# Mutating a minibinder against a Mor domain protein

The target is a Mor transcription activator domain-containing protein from Crocosphaera watsonii, possibly just one domain of it.

Target sequence: MDIWDKVDFNLFPSTLQELACHVGEDGMRALARDYRGQRIYVPKSRLENHFLLNTLSKEALIDWSQAQGGLYFHVPLCKSVLDERRNSEIKEKRASGWSFCDLMSHFNLSRATLQLIVN

Its binding site spans strands, loops and helices. The binder, 67 residues long, lays two helices across it.

Starting binder: KKPLSKKELKLEEQLEELRAEFNRLSFMIVTSGYKMTEKAFERLLKRLQQVEDEYDAVYEEYEKAQQ

Predicted structure:
Amino acid sequence: MDIWDKVDFNLFPSTLQELACHVGEDGMRALARDYRGQRIYVPKSRLENHFLLNTLSKEALIDWSQAQGGLYFHVPLCKSVLDERRNSEIKEKRASGWSFCDLMSHFNLSRATLQLIVN
Amino acid sequence: KKPLSKKELKLEEQLEELRAEFNRLSFMIVTSGYKMTEKAFERLLKRLQQVEDEYDAVYEEYEKAQQ
């Protein structure tokens, strides 16, 4: 399962939660996955073969265009949310008995970094 | 359906060129927009909106030619 499918909706920045009203939750999660930290121009008109169709359904792109066409959207990094969830998971697994070796392998982090998170 | 007229073919070619330019500029915002100066970004947005408006105008002519 993609990490973007696993993150609780309520942990996304409010601007992304609001975006879901236009592109749907699946569309919002896909945009966060593919475009975090980037700016997207929202097309004003029907544009077949638009590169956003690699990420959004045609219906979601049409709905977004009708609501916000001609504007741009800054997709948040979501780094703090993802770091907080990752760090909470690390703390849970450590408390449940995971070794640092297991944590290093699972999270692909240095021991020094893990010591900072759990301590 | 019936073959496209010479006018329709010219308009289709224009639409393809404008769509390609629009997609290129839109993608440039995605790949490079975060590191542009505000002035450069505003110029890119203005150009993008101009291309989009031109596309819509050519598209209306294309639809009329199909009637």

Target R39, Y41 and Y72 lie in strands, target P43 through R46 and H50 in loops, and target Y35 and F51 in helices. Below, residues belong to the binder unless marked as the target's.

All structures and outcomes here are computed, and none comes from an assay. Each design is made from and compared with the working design, the best so far.

## Design 1: R19→K and F22→Y

Are these mutations harmful or helpful?

Prediction: Harmful, apparently.

In helix 1, R19 rests against target E48, and F22 against target Y41 and P43. The mutant cannot be placed reliably, so contacts cannot show which change is responsible. The starting design stays.

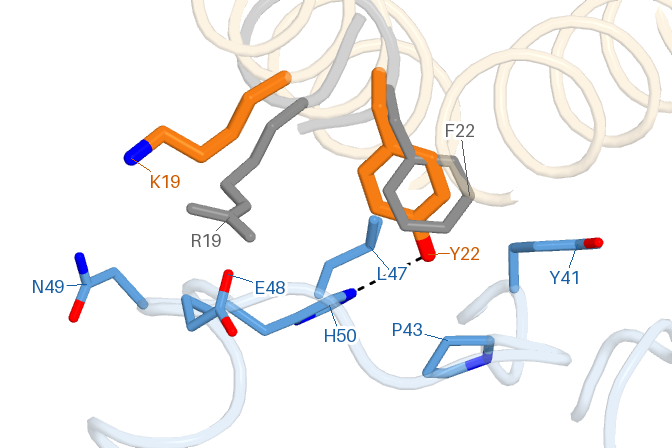
R19→K and F22→Y near target Y41, P43 and E48, with old side chains gray, new ones orange and target residues blue. The close-ups each come from a single predicted structure, whose polar contacts are dashed; the text counts only contacts that most of the models share.

## Design 2: R19→D and L48→F

Is this pair likely to make the binder stickier?

Prediction: No, it is expected to be far less sticky.

L48, in helix 2, lies against target Y41. Phenylalanine might crowd that ring, and aspartate might repel target E48, but no dependable complex emerges to support either guess. Both are dropped.

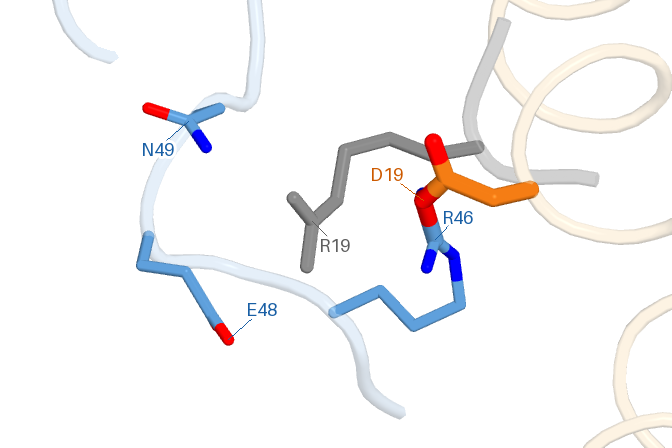
R19→D beside target R46, E48 and N49.

## Design 3: F41→L and Q49→E

Do these mutations weaken or strengthen the binder's grip?

Prediction: They greatly weaken the modelled grip.

In helix 2, F41 contacts target R39 and Y72, while Q49 touches target Y41 and hydrogen-bonds to the target G70 backbone. Leucine offers less surface and glutamate lacks glutamine's hydrogen-bond donor. Either could matter, as the mutant's placement is uncertain. Neither is kept.

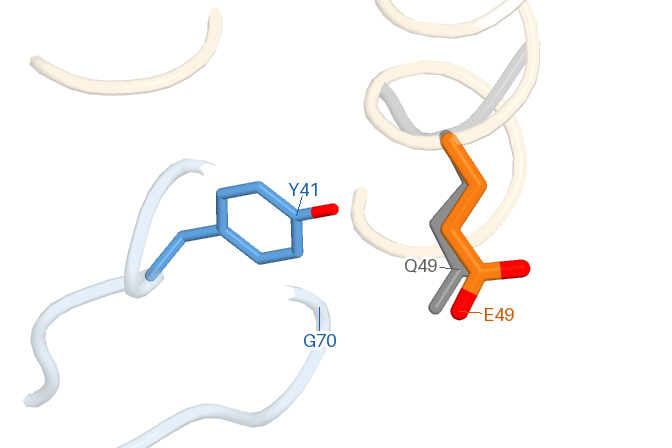
Q49→E laid onto the earlier design's pose, near target Y41 and G70.

## Design 4: Y34→V

Would this mutation make binding worse or better?

Prediction: Better, as computed.

Y34, in helix 1, only grazes target G37. Valine settles against target Q38 and R39, and new hydrogen bonds join the G33 backbone to target R39 and E52 to the target S45 backbone. The smaller side chain probably lets the helix approach the strand. This becomes the working design.

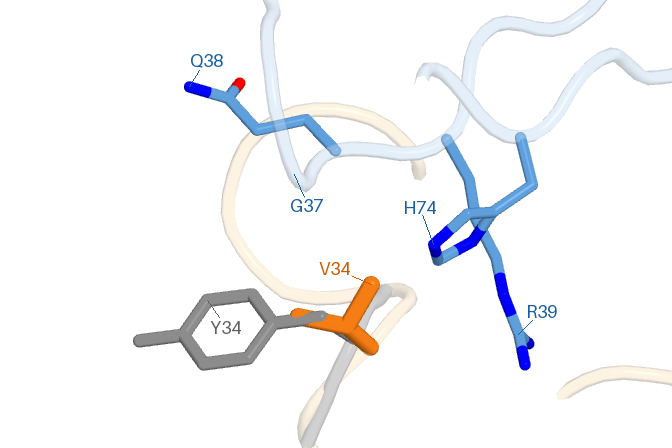
Y34→V with target G37, Q38, R39 and H74.

## Design 5: R19→E and Q49→H

Does this pair make the binder stick better?

Prediction: Yes, predicted binding improves.

R19 only brushes target R46, a like charge, whereas glutamate forms a salt bridge with it. Histidine preserves glutamine's contacts with target Y41 and G70. Elsewhere, I29 reaches target Y41, and E52 trades its bond to target S45 for a salt bridge with target K44. Charge pairing plausibly helps, though neither mutation is isolated. Both carry forward.

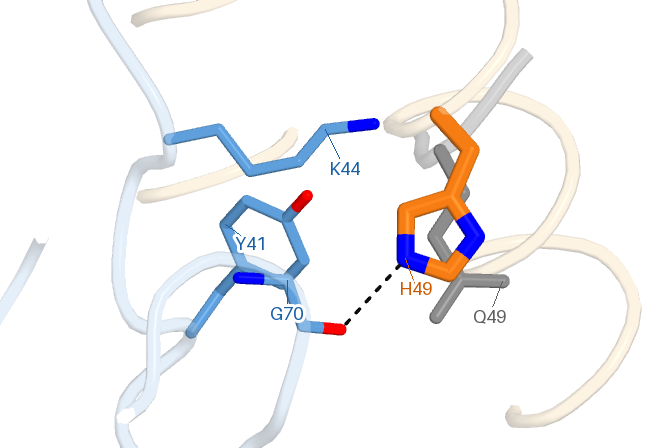
Q49→H with target Y41, K44 and G70.

## Design 6: F22→L

Is this variant affinity-enhancing, affinity-reducing or neutral?

Prediction: Affinity-reducing, as modelled.

The F22 ring meets target Y41, P43 and H50; leucine meets target L47 instead. E19 gains loop contacts, but I29 loses target I40 and Y41, and V34 loses target Q38. In this setting, the ring seems to help seat helix 1 along the strand. F22 stays.

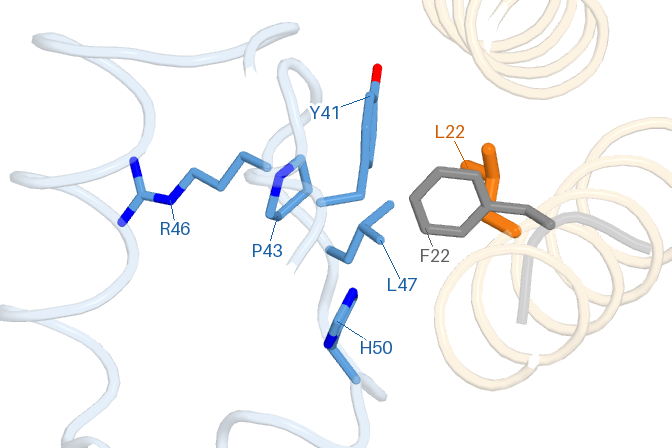
F22→L among target Y41, P43, L47 and H50.

## Design 7: E19→W and D56→S

Are these changes harmful or helpful?

Prediction: Helpful, apparently.

Tryptophan gives up the salt bridge to target R46 but spreads over target R46, N49 and H50. Position 56, in helix 2, remains at the fringe near target S45, and E52 loses its salt bridge to target K44. Broad ring packing may outweigh the lost charge pairs, although serine could contribute. Both join the working design.

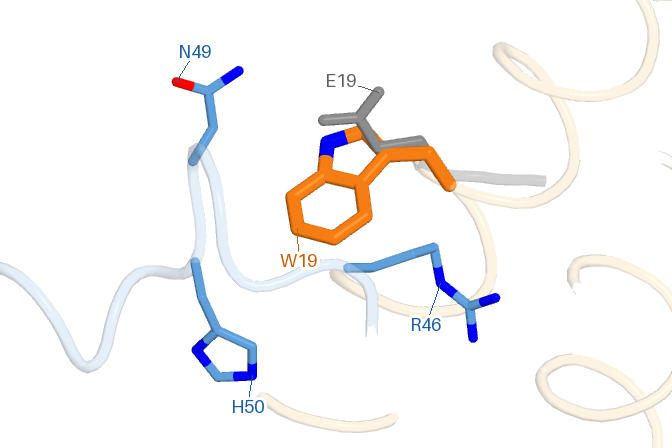
E19→W with target R46, N49 and H50.

## Design 8: F27→M and I29→M

Are these methionines likely to make the binder stickier?

Prediction: Yes, it is expected to be stickier.

Both sit in helix 1. M27 keeps the contact with target F51, while M29 retains target R39, I40 and Y41 and adds target Y72. V30 gains contact with target Q38 and a backbone-to-backbone hydrogen bond with target R39. Long, flexible side chains may fit this surface more closely, but their separate effects are unknown. Both are kept.

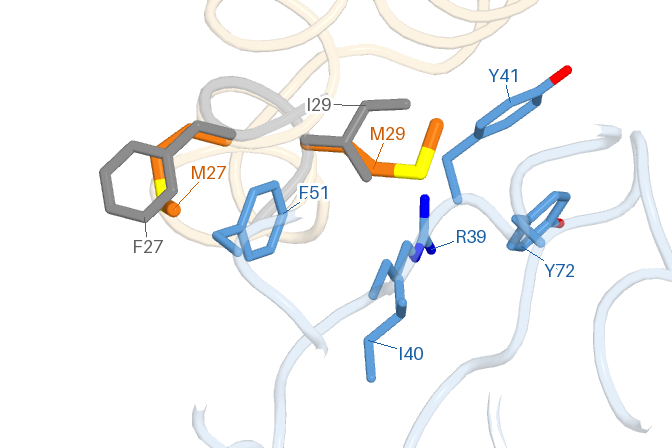
F27→M and I29→M with target R39, I40, Y41, F51 and Y72.

## Design 9: W19→Y and E52→A

Does this pair weaken or strengthen the grip?

Prediction: It sharply weakens the computed grip.

E52, in helix 2, hydrogen-bonds to target Y41 and the target K44 backbone, which alanine's side chain cannot do. The binder adopts a different pose: both new residues touch target F51, and Y19 bonds to target N54 in place of tryptophan's loop contacts. Losing either anchor could explain the shift. Both mutations are discarded.

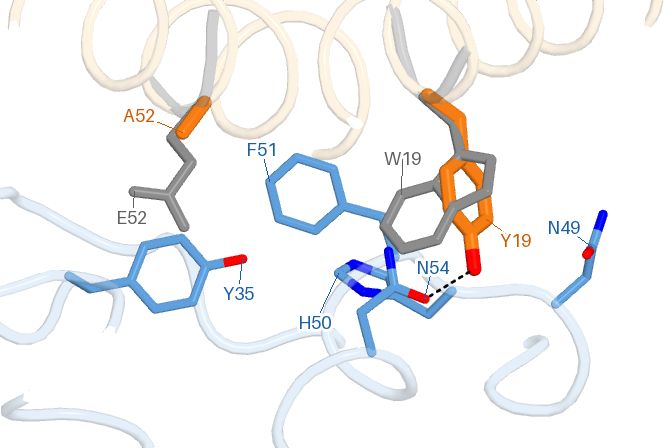
W19→Y and E52→A near target H50, F51 and N54, with the old binder laid onto the new pose.

## Design 10: S26→E and M29→V

Would these mutations make binding worse or better?

Prediction: Worse, as modelled.

S26, in helix 1, touches target F51. Glutamate adds a salt bridge to target R46 and a hydrogen bond to target H50, while the shorter V29 loses target Y41 and Y72. W19, F22 and V30 also part from target H50, P43 and Q38, respectively. The polar gains seem not to repay the lost packing, and neither mutation is kept.

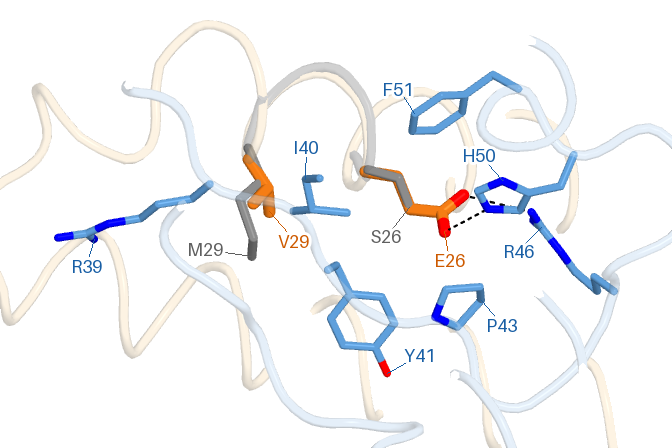
S26→E and M29→V with target R39, Y41, R46, H50 and F51.

## Design 11: Q14→E and S26→E

Do these glutamates make the binder stick better?

Prediction: No, predicted binding gets worse.

Position 14, in helix 1, makes no lasting target contact with either side chain. E26 again engages target R46 and H50, while W19 loses target H50 and F22 loses target P43. That packing suffers even with M29 intact, suggesting that E26 displaces its neighbours. The working design stands.

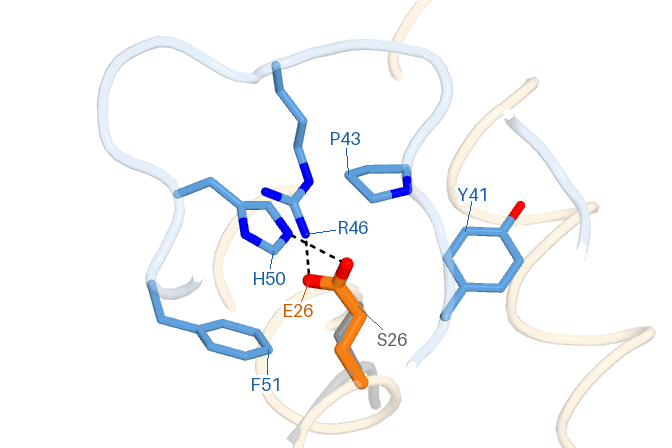
S26→E with target Y41, P43, R46, H50 and F51.

## Design 12: M27→V and L45→W

Is this variant affinity-enhancing, affinity-reducing or neutral?

Prediction: Roughly neutral for computed affinity.

Valine still reaches target F51. In helix 2, W45 keeps leucine's contacts with target Y41 and Y72 and adds a hydrogen bond to the target G70 backbone. H49 leaves target Y41 and bonds to target K44. Gains and losses may cancel, and the pair is not adopted.

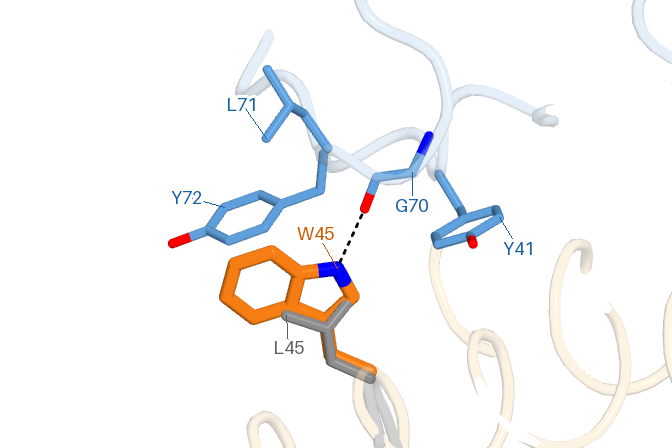
L45→W with target Y41, G70, L71 and Y72.

## Design 13: V30→R and H49→F

Is this pair harmful or helpful?

Prediction: Very harmful, apparently.

V30 nestles among target Y35, Q38 and F51, where a long, charged arginine may not fit. Phenylalanine cannot reproduce histidine's hydrogen bond to target G70. These remain inferences, because the mutant has no trustworthy bound position. Both are dropped.

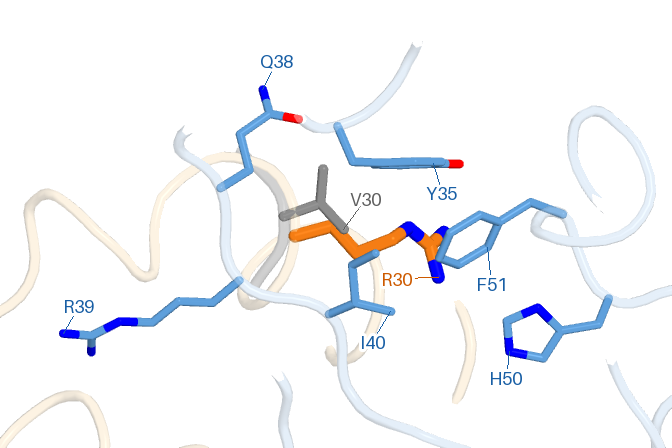
V30→R laid onto the earlier design's pose, near target Y35, Q38, R39 and F51.

## Design 14: E17→P and V30→I

Are these mutations likely to make the binder stickier?

Prediction: No, expected stickiness is about unchanged.

Position 17, in helix 1, has no stable target contact before or after, and proline's tendency to disrupt helices brings no evident net penalty. Isoleucine keeps valine's packing partners and adds target I40, but loses the backbone bond to target R39. Neither carries forward.

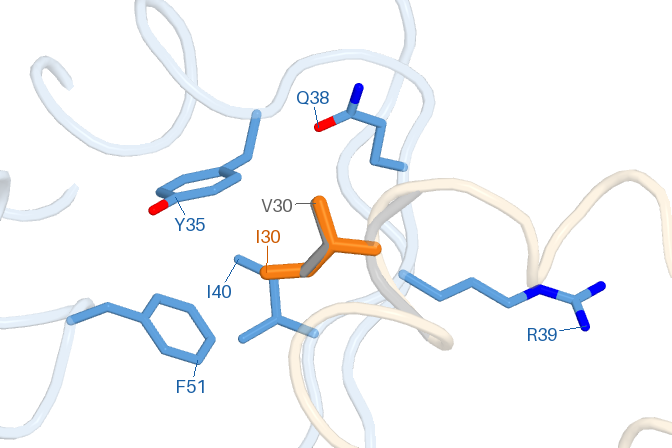
V30→I with target Y35, Q38, R39, I40 and F51.

## Design 15: S26→E

Does this mutation alone weaken or strengthen the grip?

Prediction: It weakens the modelled grip.

Glutamate keeps target F51, reaches target Y41 and hydrogen-bonds to target H50, while V30 loses its backbone bond to target R39. As in both earlier E26 designs, W19 loses target H50, so the larger side chain probably competes for space beside the loop. Serine stays.

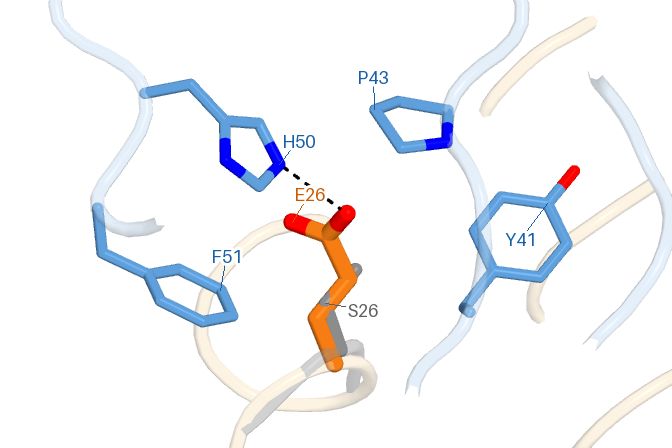
S26→E with target Y41, P43, H50 and F51.

## Design 16: F22→L and V30→I

Would this pair make binding worse or better?

Prediction: Neither, as computed.

Leucine gives up target Y41 and P43 and only skims target S45. I30 keeps target Y35 and F51 but loses target Q38 and R39, and D53 loses its salt bridge to target K44. Possibly in compensation, E16 forms a salt bridge with target R46 and E52 hydrogen-bonds to target S45. The working design is unchanged.

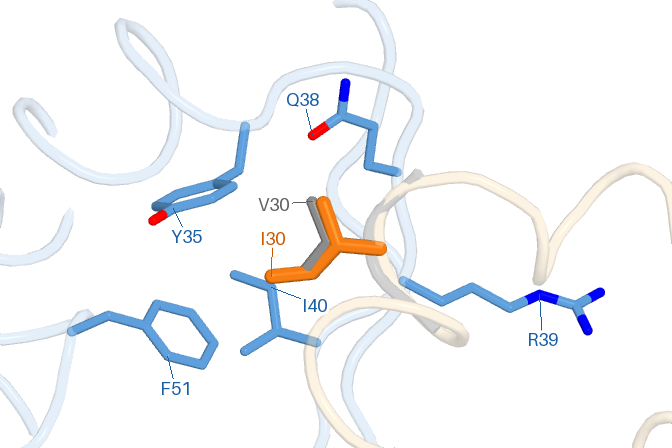
V30→I near target Y35, Q38, R39 and F51.

## Design 17: V30→I

Does this mutation alone make the binder stick better?

Prediction: No, predicted binding stays roughly where it is.

Isoleucine matches valine's contacts with target Y35, Q38 and F51 and its backbone bond to target R39. The spot seems to accept either branched, nonpolar side chain. Valine remains.

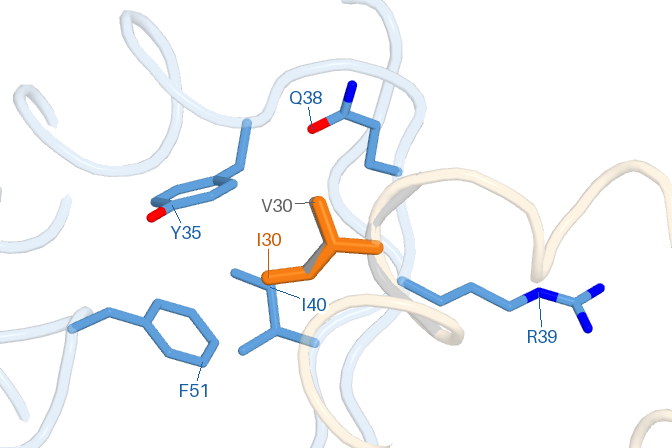
V30→I among target Y35, Q38, R39, I40 and F51.

## Design 18: W19→T and L48→Y

Is this variant affinity-enhancing, affinity-reducing or neutral?

Prediction: Strongly affinity-reducing, as modelled.

Threonine is probably too small to cover the target loop as tryptophan does, and tyrosine may crowd target Y41 where leucine fits. No reliable complex is available to check. This echoes design 2, but both designs also alter position 19, so the aromatic at 48 cannot take sole blame. Neither mutation is kept.

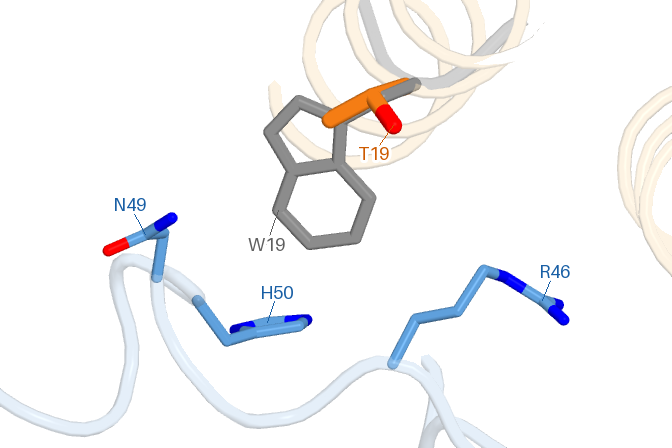
W19→T laid onto the earlier design's pose, near target R46, N49 and H50.

## Design 19: F22→L and L45→M

Are these mutations harmful or helpful?

Prediction: Neither, apparently.

M45 retains target Y41 and Y72, while L22 again lets go of target Y41 and P43. V30 loses target Q38 and R39, and H49 loses target Y41. The E16 and E52 gains of design 16 recur, perhaps explaining why L22 is tolerated here but not in design 6. The pair is not adopted.

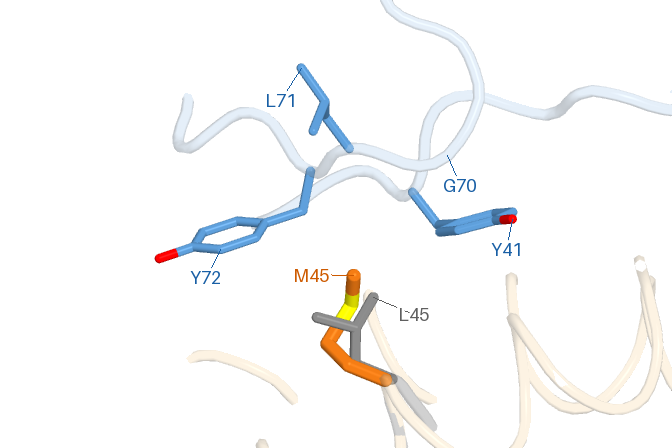
L45→M with target Y41, G70, L71 and Y72.

## The final design

Design 8 is the best overall, with a confidently modelled interface and far better predicted binding than the start. It carries R19→W (by way of glutamate), F27→M, I29→M, Y34→V, Q49→H and D56→S.

Final binder: KKPLSKKELKLEEQLEELWAEFNRLSMMMVTSGVKMTEKAFERLLKRLHQVEDEYSAVYEEYEKAQQ

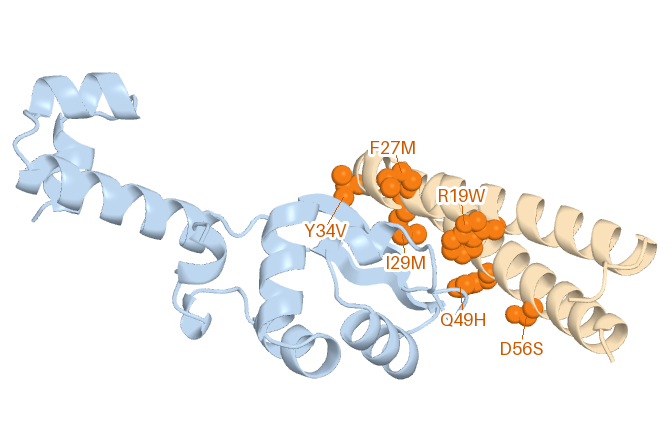
The whole final complex, with the target pale blue, the binder pale orange and side chains that differ from the start as orange spheres.

## What this target wants from a binder

The predictions favor nonpolar packing around target Y41 and Y72, supplied by F22, M29, F41, L45 and L48. Polar side chains border this patch: H49 hydrogen-bonds to target G70, E52 bonds to target Y41 and K44, and D53 pairs with the charge of target K44.

Along helix 1, they favor a broad ring at 19 over target R46, N49 and H50, a small residue at 26, a nonpolar one at 27 against target F51, valine or isoleucine at 30, and a compact valine at 34 beside target Q38 and R39. Positions 27 and 45 appear to tolerate different nonpolar sizes, while leucine at 22 depends on its surroundings.

The clearest thing to avoid is glutamate at 26, which lowers predicted binding despite adding polar contacts. Aromatics at 48, arginine at 30, alanine at 52, leucine at 41, glutamate or phenylalanine at 49, and aspartate, threonine or tyrosine at 19 also warrant caution, though their large predicted losses all come from paired mutations.